Interviewer: Which surface of the target does this nanobody cover?

Designer: A mostly helical face of an HPt domain-containing protein from Eubacteriales. All structures and binding effects here are computed, not measured.

Interviewer: The target sequence is: MDKERLKAAGIDADGALERLMGSEALMARLFRKFLEDGTFAALLESVNAGEKEEALKASHTLKGMCGNLSMDRLYRLFTAQVDLMRSEDWDGAAAMMPQISAAYEEAVSAIRDCFG

The starting nanobody is: QVQLQESGGGLVQAGGSLRLSCTASGRTSDLSNMGWFRQAPGKEREFVATVIIPFDITDYADSVKGRFTISRDNAKNTVYLQMNSLKPEDTAVYYCAARGPFGSLGLGGYEYWGQGTQVTVSS

Predicted starting complex, target first:
């Protein structure tokens, strides 16, 4: 496992392993599941369509996934986005999408390289 | 702020089955894992099973693989532990546990615990 590749993409592999009680097999299963997951596409679609309830659901789900996998950069971004949505600042939440998309693509690229 | 309530414990003959339930209330939307631990008399509390939210991926202690199944109710903050082919060594107090938001305590462990429910397997 290339921990430096993951760390450069905002992923703390050691933290993820600790959260998963030392199980490398479970960690790999979760990262692979993340690659297959459609929630980011749902976030993009719902934000573009102005579908507030679906956007919050998607962002909150991604926050939870990132937290479990110690994807610290994305976790902080989704935490901020969820907070904006819950405070009814939908424009602020939508304005985060370019930064979130860039971080997401970096993370997915690193996960594919390490687990794909 | 999160309370966990177990139910479904009891006395059962070896080879039998029980189903435990755990409902979270007072609820944070940020619970990341829910699972089951157990403690037999004179022993340390040990991991039994977990479901990783929102992935819905499960993991089990080797001692229960193939006999126990953890599941989550889509509608709710409830997890179940289906315990089949029970053995006397499964006798323990079973605790529901949940992990809170990433980094909230800085400990990385389960921070919410139920009161426990007794499971007794007679031979």
């Amino acid at each position: 496992m290339d921990k430096e590749r993951l760390k450069a993409a905002g992923i703390d592999a050691d933290g993820a392993l600790e959260r998963l009680m030392g199980s490398e097999a479970l960690m790999a299963r979760l990262f692979r599941k993340f690659l297959e997951d459609g929630t980011f596409a749902a976030l993009l679609e719902s934000v573009n369509a102005g579908e507030k309830e679906e956007a919050l659901k998607a962002s909150h789900t991604l926050k939870g996934m990132c937290g479990n996998l110690s994807m610290d950069r994305l976790y902080r971004l989704f935490t901020a986005q969820v907070d904006l949505m819950r405070s009814e600042d939908w424009d602020g939440a939508a304005a985060m999408m370019p930064q979130i998309s860039a971080a997401y693509e970096e993370a997915v690229s690193a996960i594919r390289d390490c687990f794909g | 702020q999160v309370q966990l309530q177990e139910s479904g414990g009891g006395l059962v003959q070896a080879g039998g089955s029980l189903r435990l339930s755990c409902t979270a209330s007072g609820r944070t939307s940020d619970l990341s894992n829910m699972g089951w631990f157990r403690q037999a008399p004179g022993k340390e509390r040990e991991f039994v099973a977990t479901v990783i939210i929102p992935f819905d991926i499960t993991d089990y202690a080797d001692s229960v693989k193939g006999r126990f199944t953890i599941s989550r109710d889509n509608a709710k903050n409830t997890v179940y532990l289906q315990m089949n082919s029970l053995k006397p060594e499964d006798t323990a107090v079973y605790y529901c546990a949940a992990r809170g938001p990433f980094g909230s305590l800085g400990l990385g462990g389960y921070e919410y615990w139920g009161q426990g429910t007794q499971v007794t397997v007679s031979s």

With each chain numbered sequentially, without an antibody scheme, what touches what?

Designer: The binder's CDR1 loop hydrogen-bonds to target His60 and Asn68. CDR2 covers a largely hydrophobic patch around target Leu30 and Met65, while CDR3 reaches target Arg19, Gly67 and Tyr75. Each candidate is built on the best so far, the working design, and compared with it.

Interviewer: After the binder substitutions Phe55 to Arg and Pro101 to Asn, does binding go down?

Designer: Yes, predicted binding falls sharply. Phe55 in CDR2 lies against target Leu30, Lys33, Met65 and Leu69, and Pro101 in CDR3 grazes target Tyr75. The candidate cannot be placed reliably. A charge may suit that greasy patch poorly, but neither substitution is tested alone.

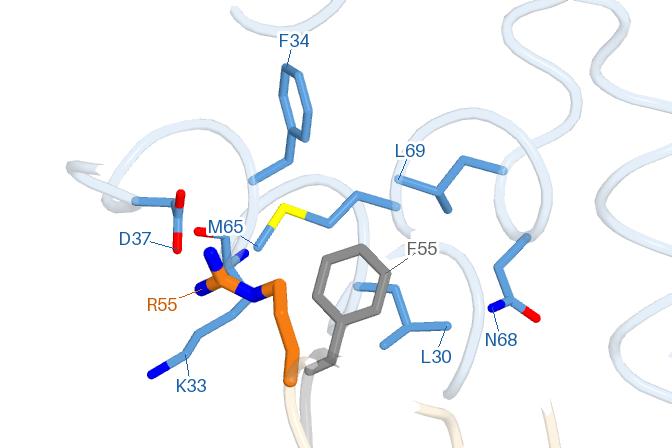
Phe55 to Arg, overlaid on the earlier pose, with the old side chain gray, the new one orange, and target residues including Leu30, Lys33 and Met65 blue. Throughout, dashed lines are the polar contacts of just the one model drawn; the text counts only contacts that most of the models share.

Interviewer: Describe the consequence of Ile52 to Leu in brief.

Designer: A large predicted decline. Ile52 in CDR2 touches target Leu30 and Asn68; with leucine, no dependable binding arrangement emerges. Both are equally large and hydrophobic, so the branching position probably matters.

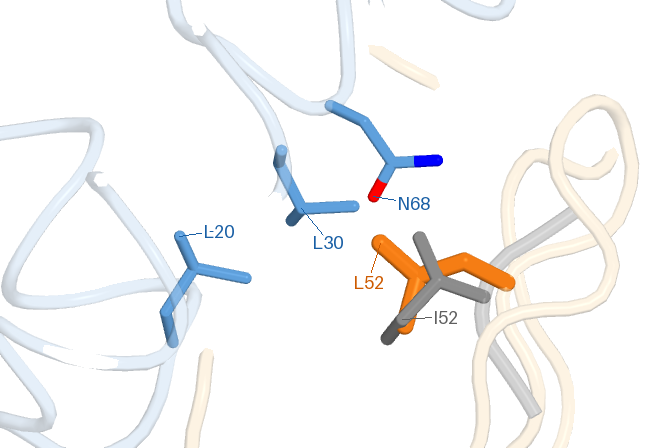
Ile52 to Leu, beside target Leu20, Leu30 and Asn68.

Interviewer: Is Asp59 to Ser worth synthesizing for tighter binding?

Designer: Probably not; predicted binding looks unchanged, so aspartate stays. This CDR2 position loosens its contact with target Leu26. Elsewhere, binder Leu105 meets target Glu18, and binder Asp30 loses its hydrogen bond to target His60.

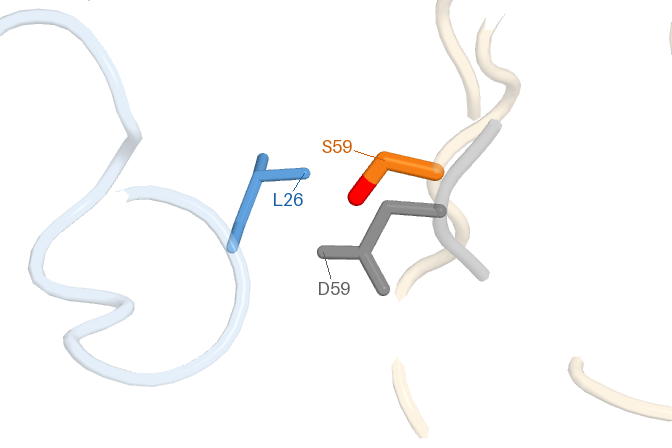
Asp59 to Ser, beside target Leu26.

Interviewer: Tell me what Ile57 to Val with Ser104 to Gly does to affinity.

Designer: It raises predicted affinity, and both enter the working design. Valine in CDR2 keeps isoleucine's contacts with target Leu30 and Lys33, while position 104 in CDR3 has no lasting contact either way. Binder Leu105 gains target Glu18, but other contacts disappear, leaving the gain unexplained.

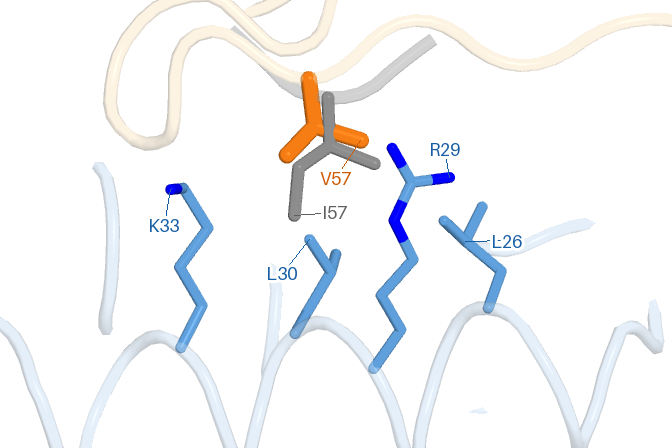
Ile57 to Val, beside target Leu26, Arg29, Leu30 and Lys33.

Interviewer: A colleague asks whether Phe55 to Leu binds more poorly or more strongly than the working design. Your opinion?

Designer: More poorly, by prediction. Leucine keeps target Leu30, Lys33, Phe34 and Met65 and adds Asp37, but loses Leu69. The larger aromatic ring probably fills this hydrophobic site better.

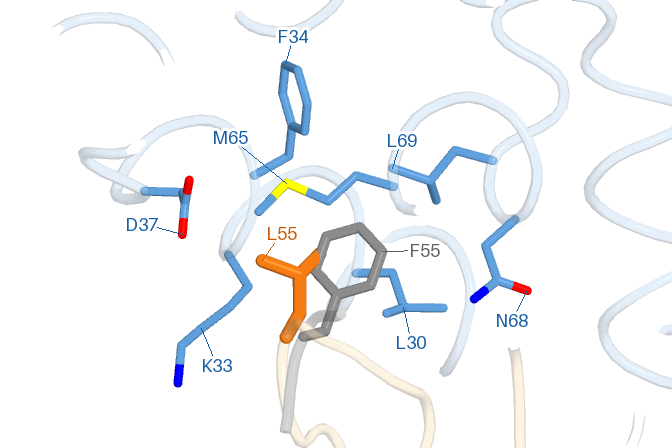
Phe55 to Leu, beside target Leu30, Phe34, Met65 and Leu69.

Interviewer: After Pro101 to Ala, does binding go down?

Designer: No, predicted binding goes up instead, and alanine is kept. Proline only brushes target Lys63, Gly67 and Tyr75. Alanine settles onto target Gly64 and Gly67 and forms a backbone-to-backbone hydrogen bond with target Asn68. Glycines leave a helix surface open, and closer seating there plausibly helps.

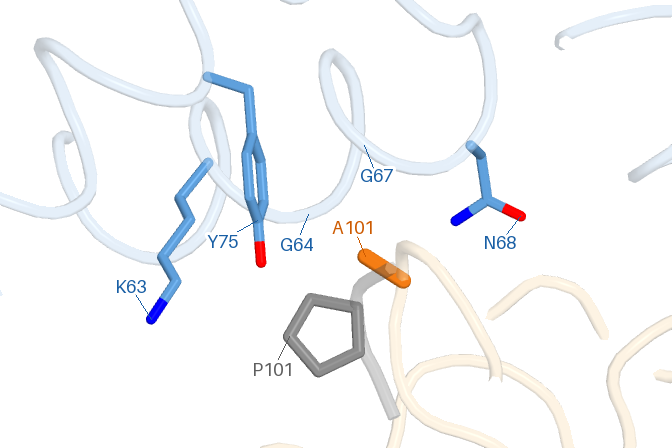
Pro101 to Ala, beside target Gly64, Gly67 and Asn68.

Interviewer: Sum up Pro54 to Met with Asp59 to Trp.

Designer: A predicted decline. Proline rests on target Gly64 and Met65, whereas methionine trades Met65 for Thr61. Tryptophan touches target Leu26, as aspartate does. Binder Thr58 loses its hydrogen bond to target Arg29, so the added bulk may displace CDR2, through either substitution.

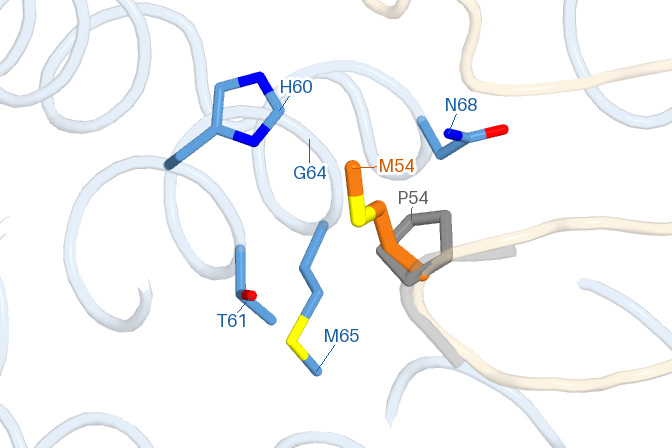
Pro54 to Met, beside target Thr61, Gly64 and Met65.

Interviewer: Is Gly106 to Ser worth making for tighter binding?

Designer: No, it is expected to bind far worse. Neither residue at this CDR3 position holds onto the target, yet binder Ala101 leaves target Gly64 and Gly67, and binder Ser32 loses its hydrogen bond to target Asn68. Glycine may permit a loop shape that serine disfavors.

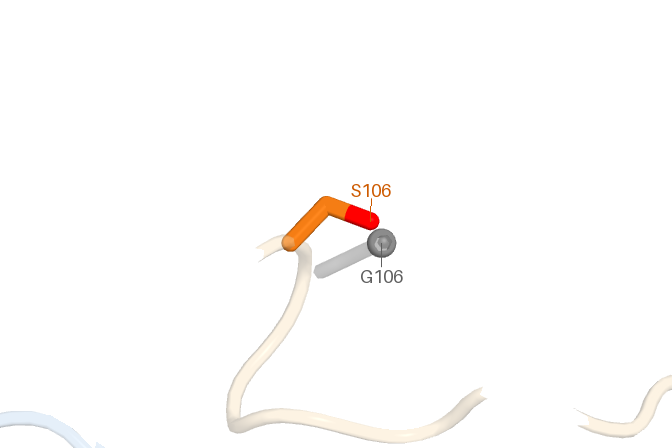
Gly106 to Ser, with no target residue near enough to draw.

Interviewer: What does Asp56 to Gly do to affinity?

Designer: It lowers predicted affinity. This CDR2 position makes no persistent target contact before or after, but binder Ala101 loses target Gly64, Gly67 and Asn68. The effect seems indirect, perhaps through added loop flexibility.

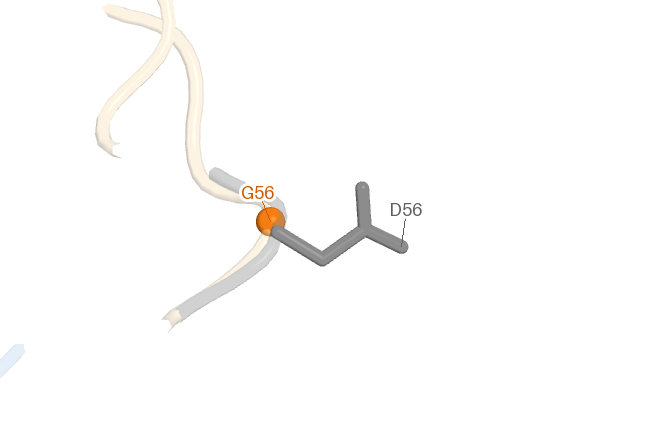
Asp56 to Gly, with no target residue within drawing range.

Interviewer: Would you tell my colleague that Arg99 to Ala with Phe102 to Gly weakens or strengthens binding?

Designer: It greatly weakens modelled binding. In CDR3, Arg99 lies against target Arg19 and hydrogen-bonds to its backbone; alanine does neither. Glycine keeps Phe102's backbone hydrogen bond but gives up its packing against target Arg19, Gly67, Asp72 and Tyr75. Either lost side chain could be responsible.

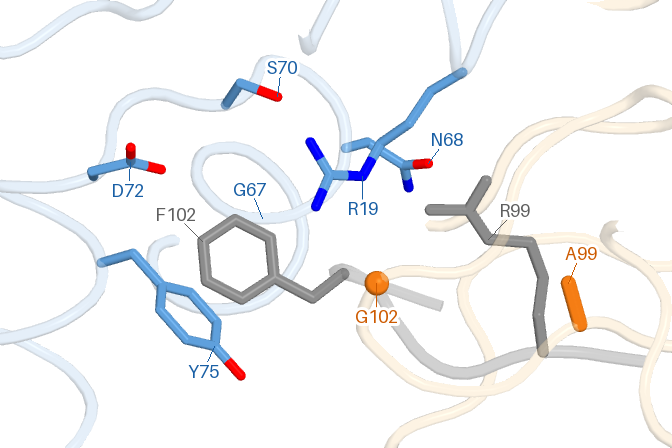
Arg99 to Ala and Phe102 to Gly, beside target Arg19, Gly67, Asp72 and Tyr75.

Interviewer: After Asp59 to Met and Arg99 to Asp, does binding drop?

Designer: Yes, steeply, in the prediction. Position 59 shifts from target Leu26 to Met21. Aspartate at 99 removes the like-charge pairing with target Arg19 but forms no stable contact. Arginine's reach may outweigh its repulsion, though the paired substitution leaves that uncertain.

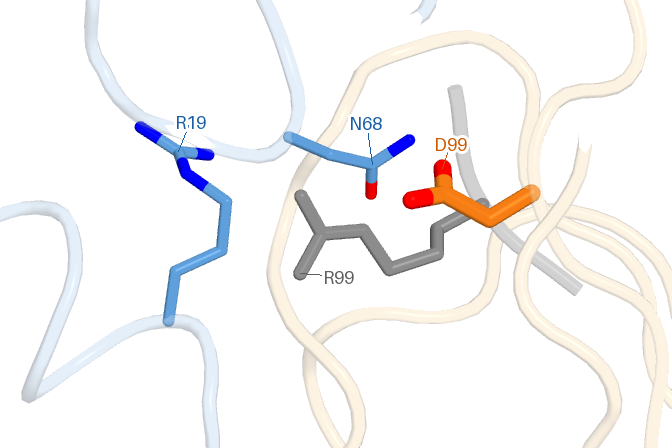
Arg99 to Asp, beside target Arg19 and Asn68.

Interviewer: Give a short verdict on Thr58 to Phe with Gly108 to Ala.

Designer: A computed decline. Thr58's backbone hydrogen bond to target Arg29 gives way to a glancing touch, and position 108 in CDR3 loses its faint contact with target Arg19 and Met21. Either larger residue might disturb its loop.

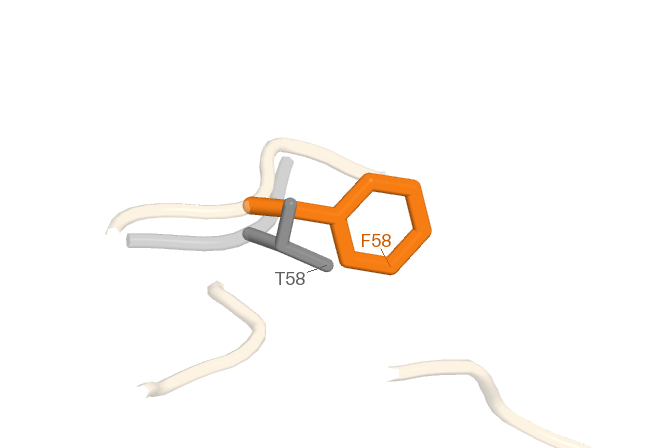
Thr58 to Phe, with no target residue close enough to show.

Interviewer: Is Ala101 to Pro with Phe102 to Leu worth synthesizing?

Designer: No, it is predicted to bind worse. Proline touches target Tyr75 in place of Gly64, Gly67 and Asn68. Leucine keeps the backbone hydrogen bond to target Arg19 but packs only against Tyr75. Binder Ser32 and Asn33 also lose hydrogen bonds to target Asn68, suggesting a wider loosening.

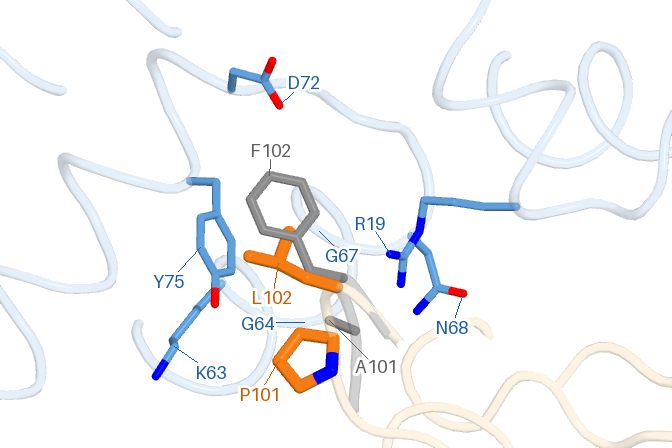
Ala101 to Pro and Phe102 to Leu, beside target Arg19, Gly67, Asn68 and Tyr75.

Interviewer: Tell me what Ser29 to Tyr with Phe102 to Leu does to affinity.

Designer: It raises computed affinity, and both are carried forward. Tyrosine in CDR1 keeps serine's backbone hydrogen bond to target His60 and adds packing against target His60 and Arg86, whose flat groups suit a ring. Leucine retains target Arg19, Gly67 and Tyr75, losing Asp72. The added packing may offset losses such as binder Ala101's hydrogen bond, but the credit belongs to the pair.

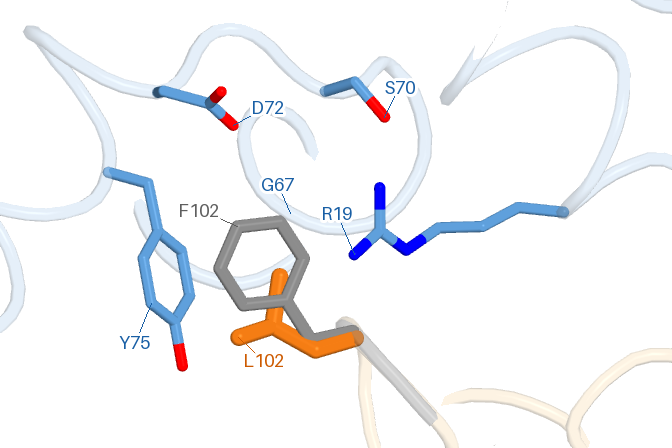
Phe102 to Leu, beside target Arg19, Gly67 and Tyr75.

Interviewer: In your opinion, does Asn33 to Gln bind more strongly or more poorly than the working design?

Designer: More poorly, as modelled. The longer CDR1 side chain still hydrogen-bonds to target Asn68 and also reaches target Arg19's backbone. However, binder Arg99 loses its bond to that backbone, and binder Ala101 leaves target Gly64. The new bond may come at its neighbors' expense.

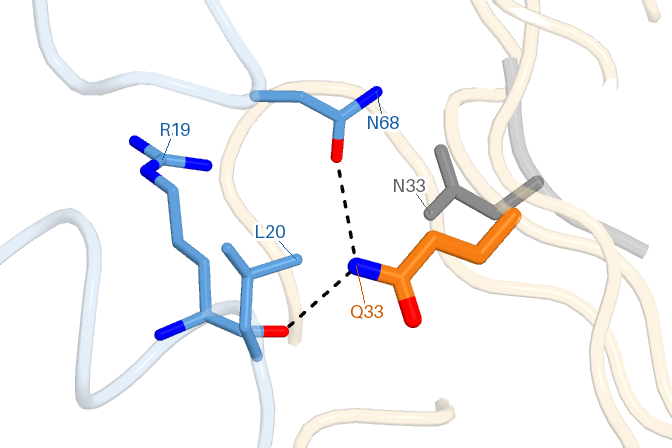
Asn33 to Gln, beside target Arg19, Leu20 and Asn68.

Interviewer: After Ser32 to Ile and Leu102 to Phe, does binding go down?

Designer: Yes, predicted binding falls a long way. Isoleucine in CDR1 replaces serine's hydrogen bond to target Asn68 with packing against target Gly64, Gly67 and Asn68, while binder Ala101 loses both glycines. Phenylalanine merely skims target Arg19, without leucine's other contacts. Isoleucine may crowd out CDR3, though its effect is not isolated.

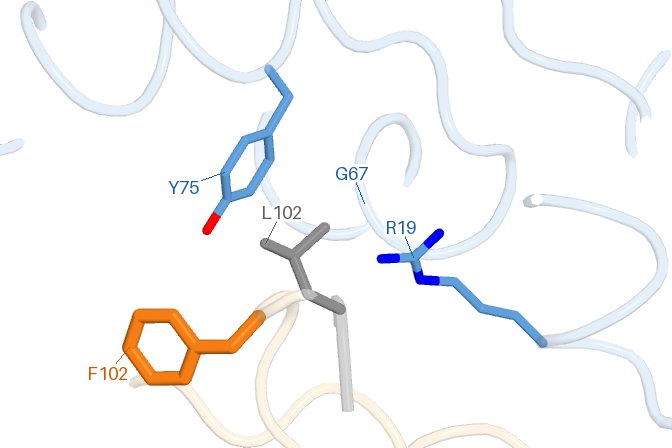
Leu102 to Phe, beside target Arg19, Gly67 and Tyr75.

Interviewer: What is the consequence of Ala101 to Pro alone?

Designer: None, or nearly none, is predicted, so alanine stays. Here proline keeps target Gly64 and Gly67, adds Tyr75 and makes a backbone hydrogen bond with target Asn68. Seating on those glycines seems to matter more than which of the two residues achieves it.

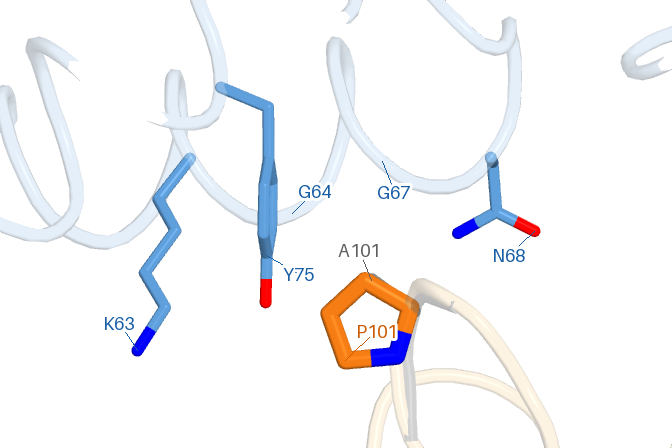
Ala101 to Pro, beside target Gly64, Gly67, Asn68 and Tyr75.

Interviewer: Which design comes out best overall?

Designer: The one carrying Ser29 to Tyr, Ile57 to Val, Pro101 to Ala, Phe102 to Leu and Ser104 to Gly. It is predicted to bind far better than the start, with a confidently modelled interface. Its sequence is: QVQLQESGGGLVQAGGSLRLSCTASGRTYDLSNMGWFRQAPGKEREFVATVIIPFDVTDYADSVKGRFTISRDNAKNTVYLQMNSLKPEDTAVYYCAARGALGGLGLGGYEYWGQGTQVTVSS

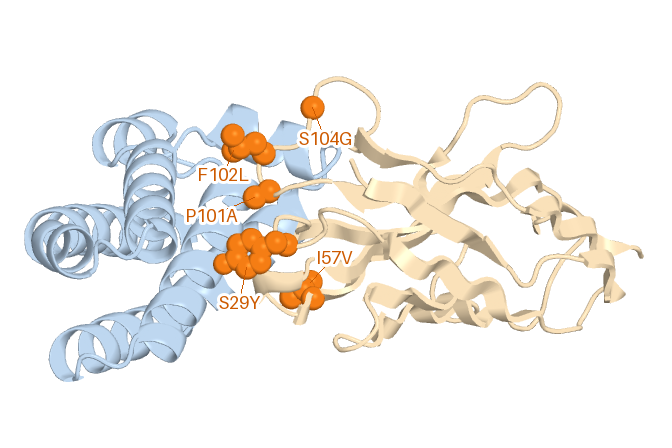
The final complex, with the target pale blue, the binder pale orange and side chains that differ from the start as orange spheres.

Interviewer: What does this target want from a binder?

Designer: In CDR2, the predictions favor closely fitted hydrophobic residues: aromatic Phe55 against target Leu30, Met65 and Leu69, supported by Ile52, Pro54 and Val57. In CDR1, they favor short polar Ser32 and Asn33 bonding to target Asn68. In CDR3, they favor a compact residue at 101 against target Gly64 and Gly67, and Arg99 reaching target Arg19's backbone. Binder Tyr29, over target His60 and Arg86, is favored together with binder Leu102, against target Tyr75.

They disfavor leucine at binder positions 52 and 55, glutamine at 33, glycine at 56 and serine at 106, although those last two positions have no lasting target contact. Less certainly, since the evidence comes from pairs, they argue against adding bulk at binder positions 32, 54 and 58, or stripping the side chains from 99 and 102.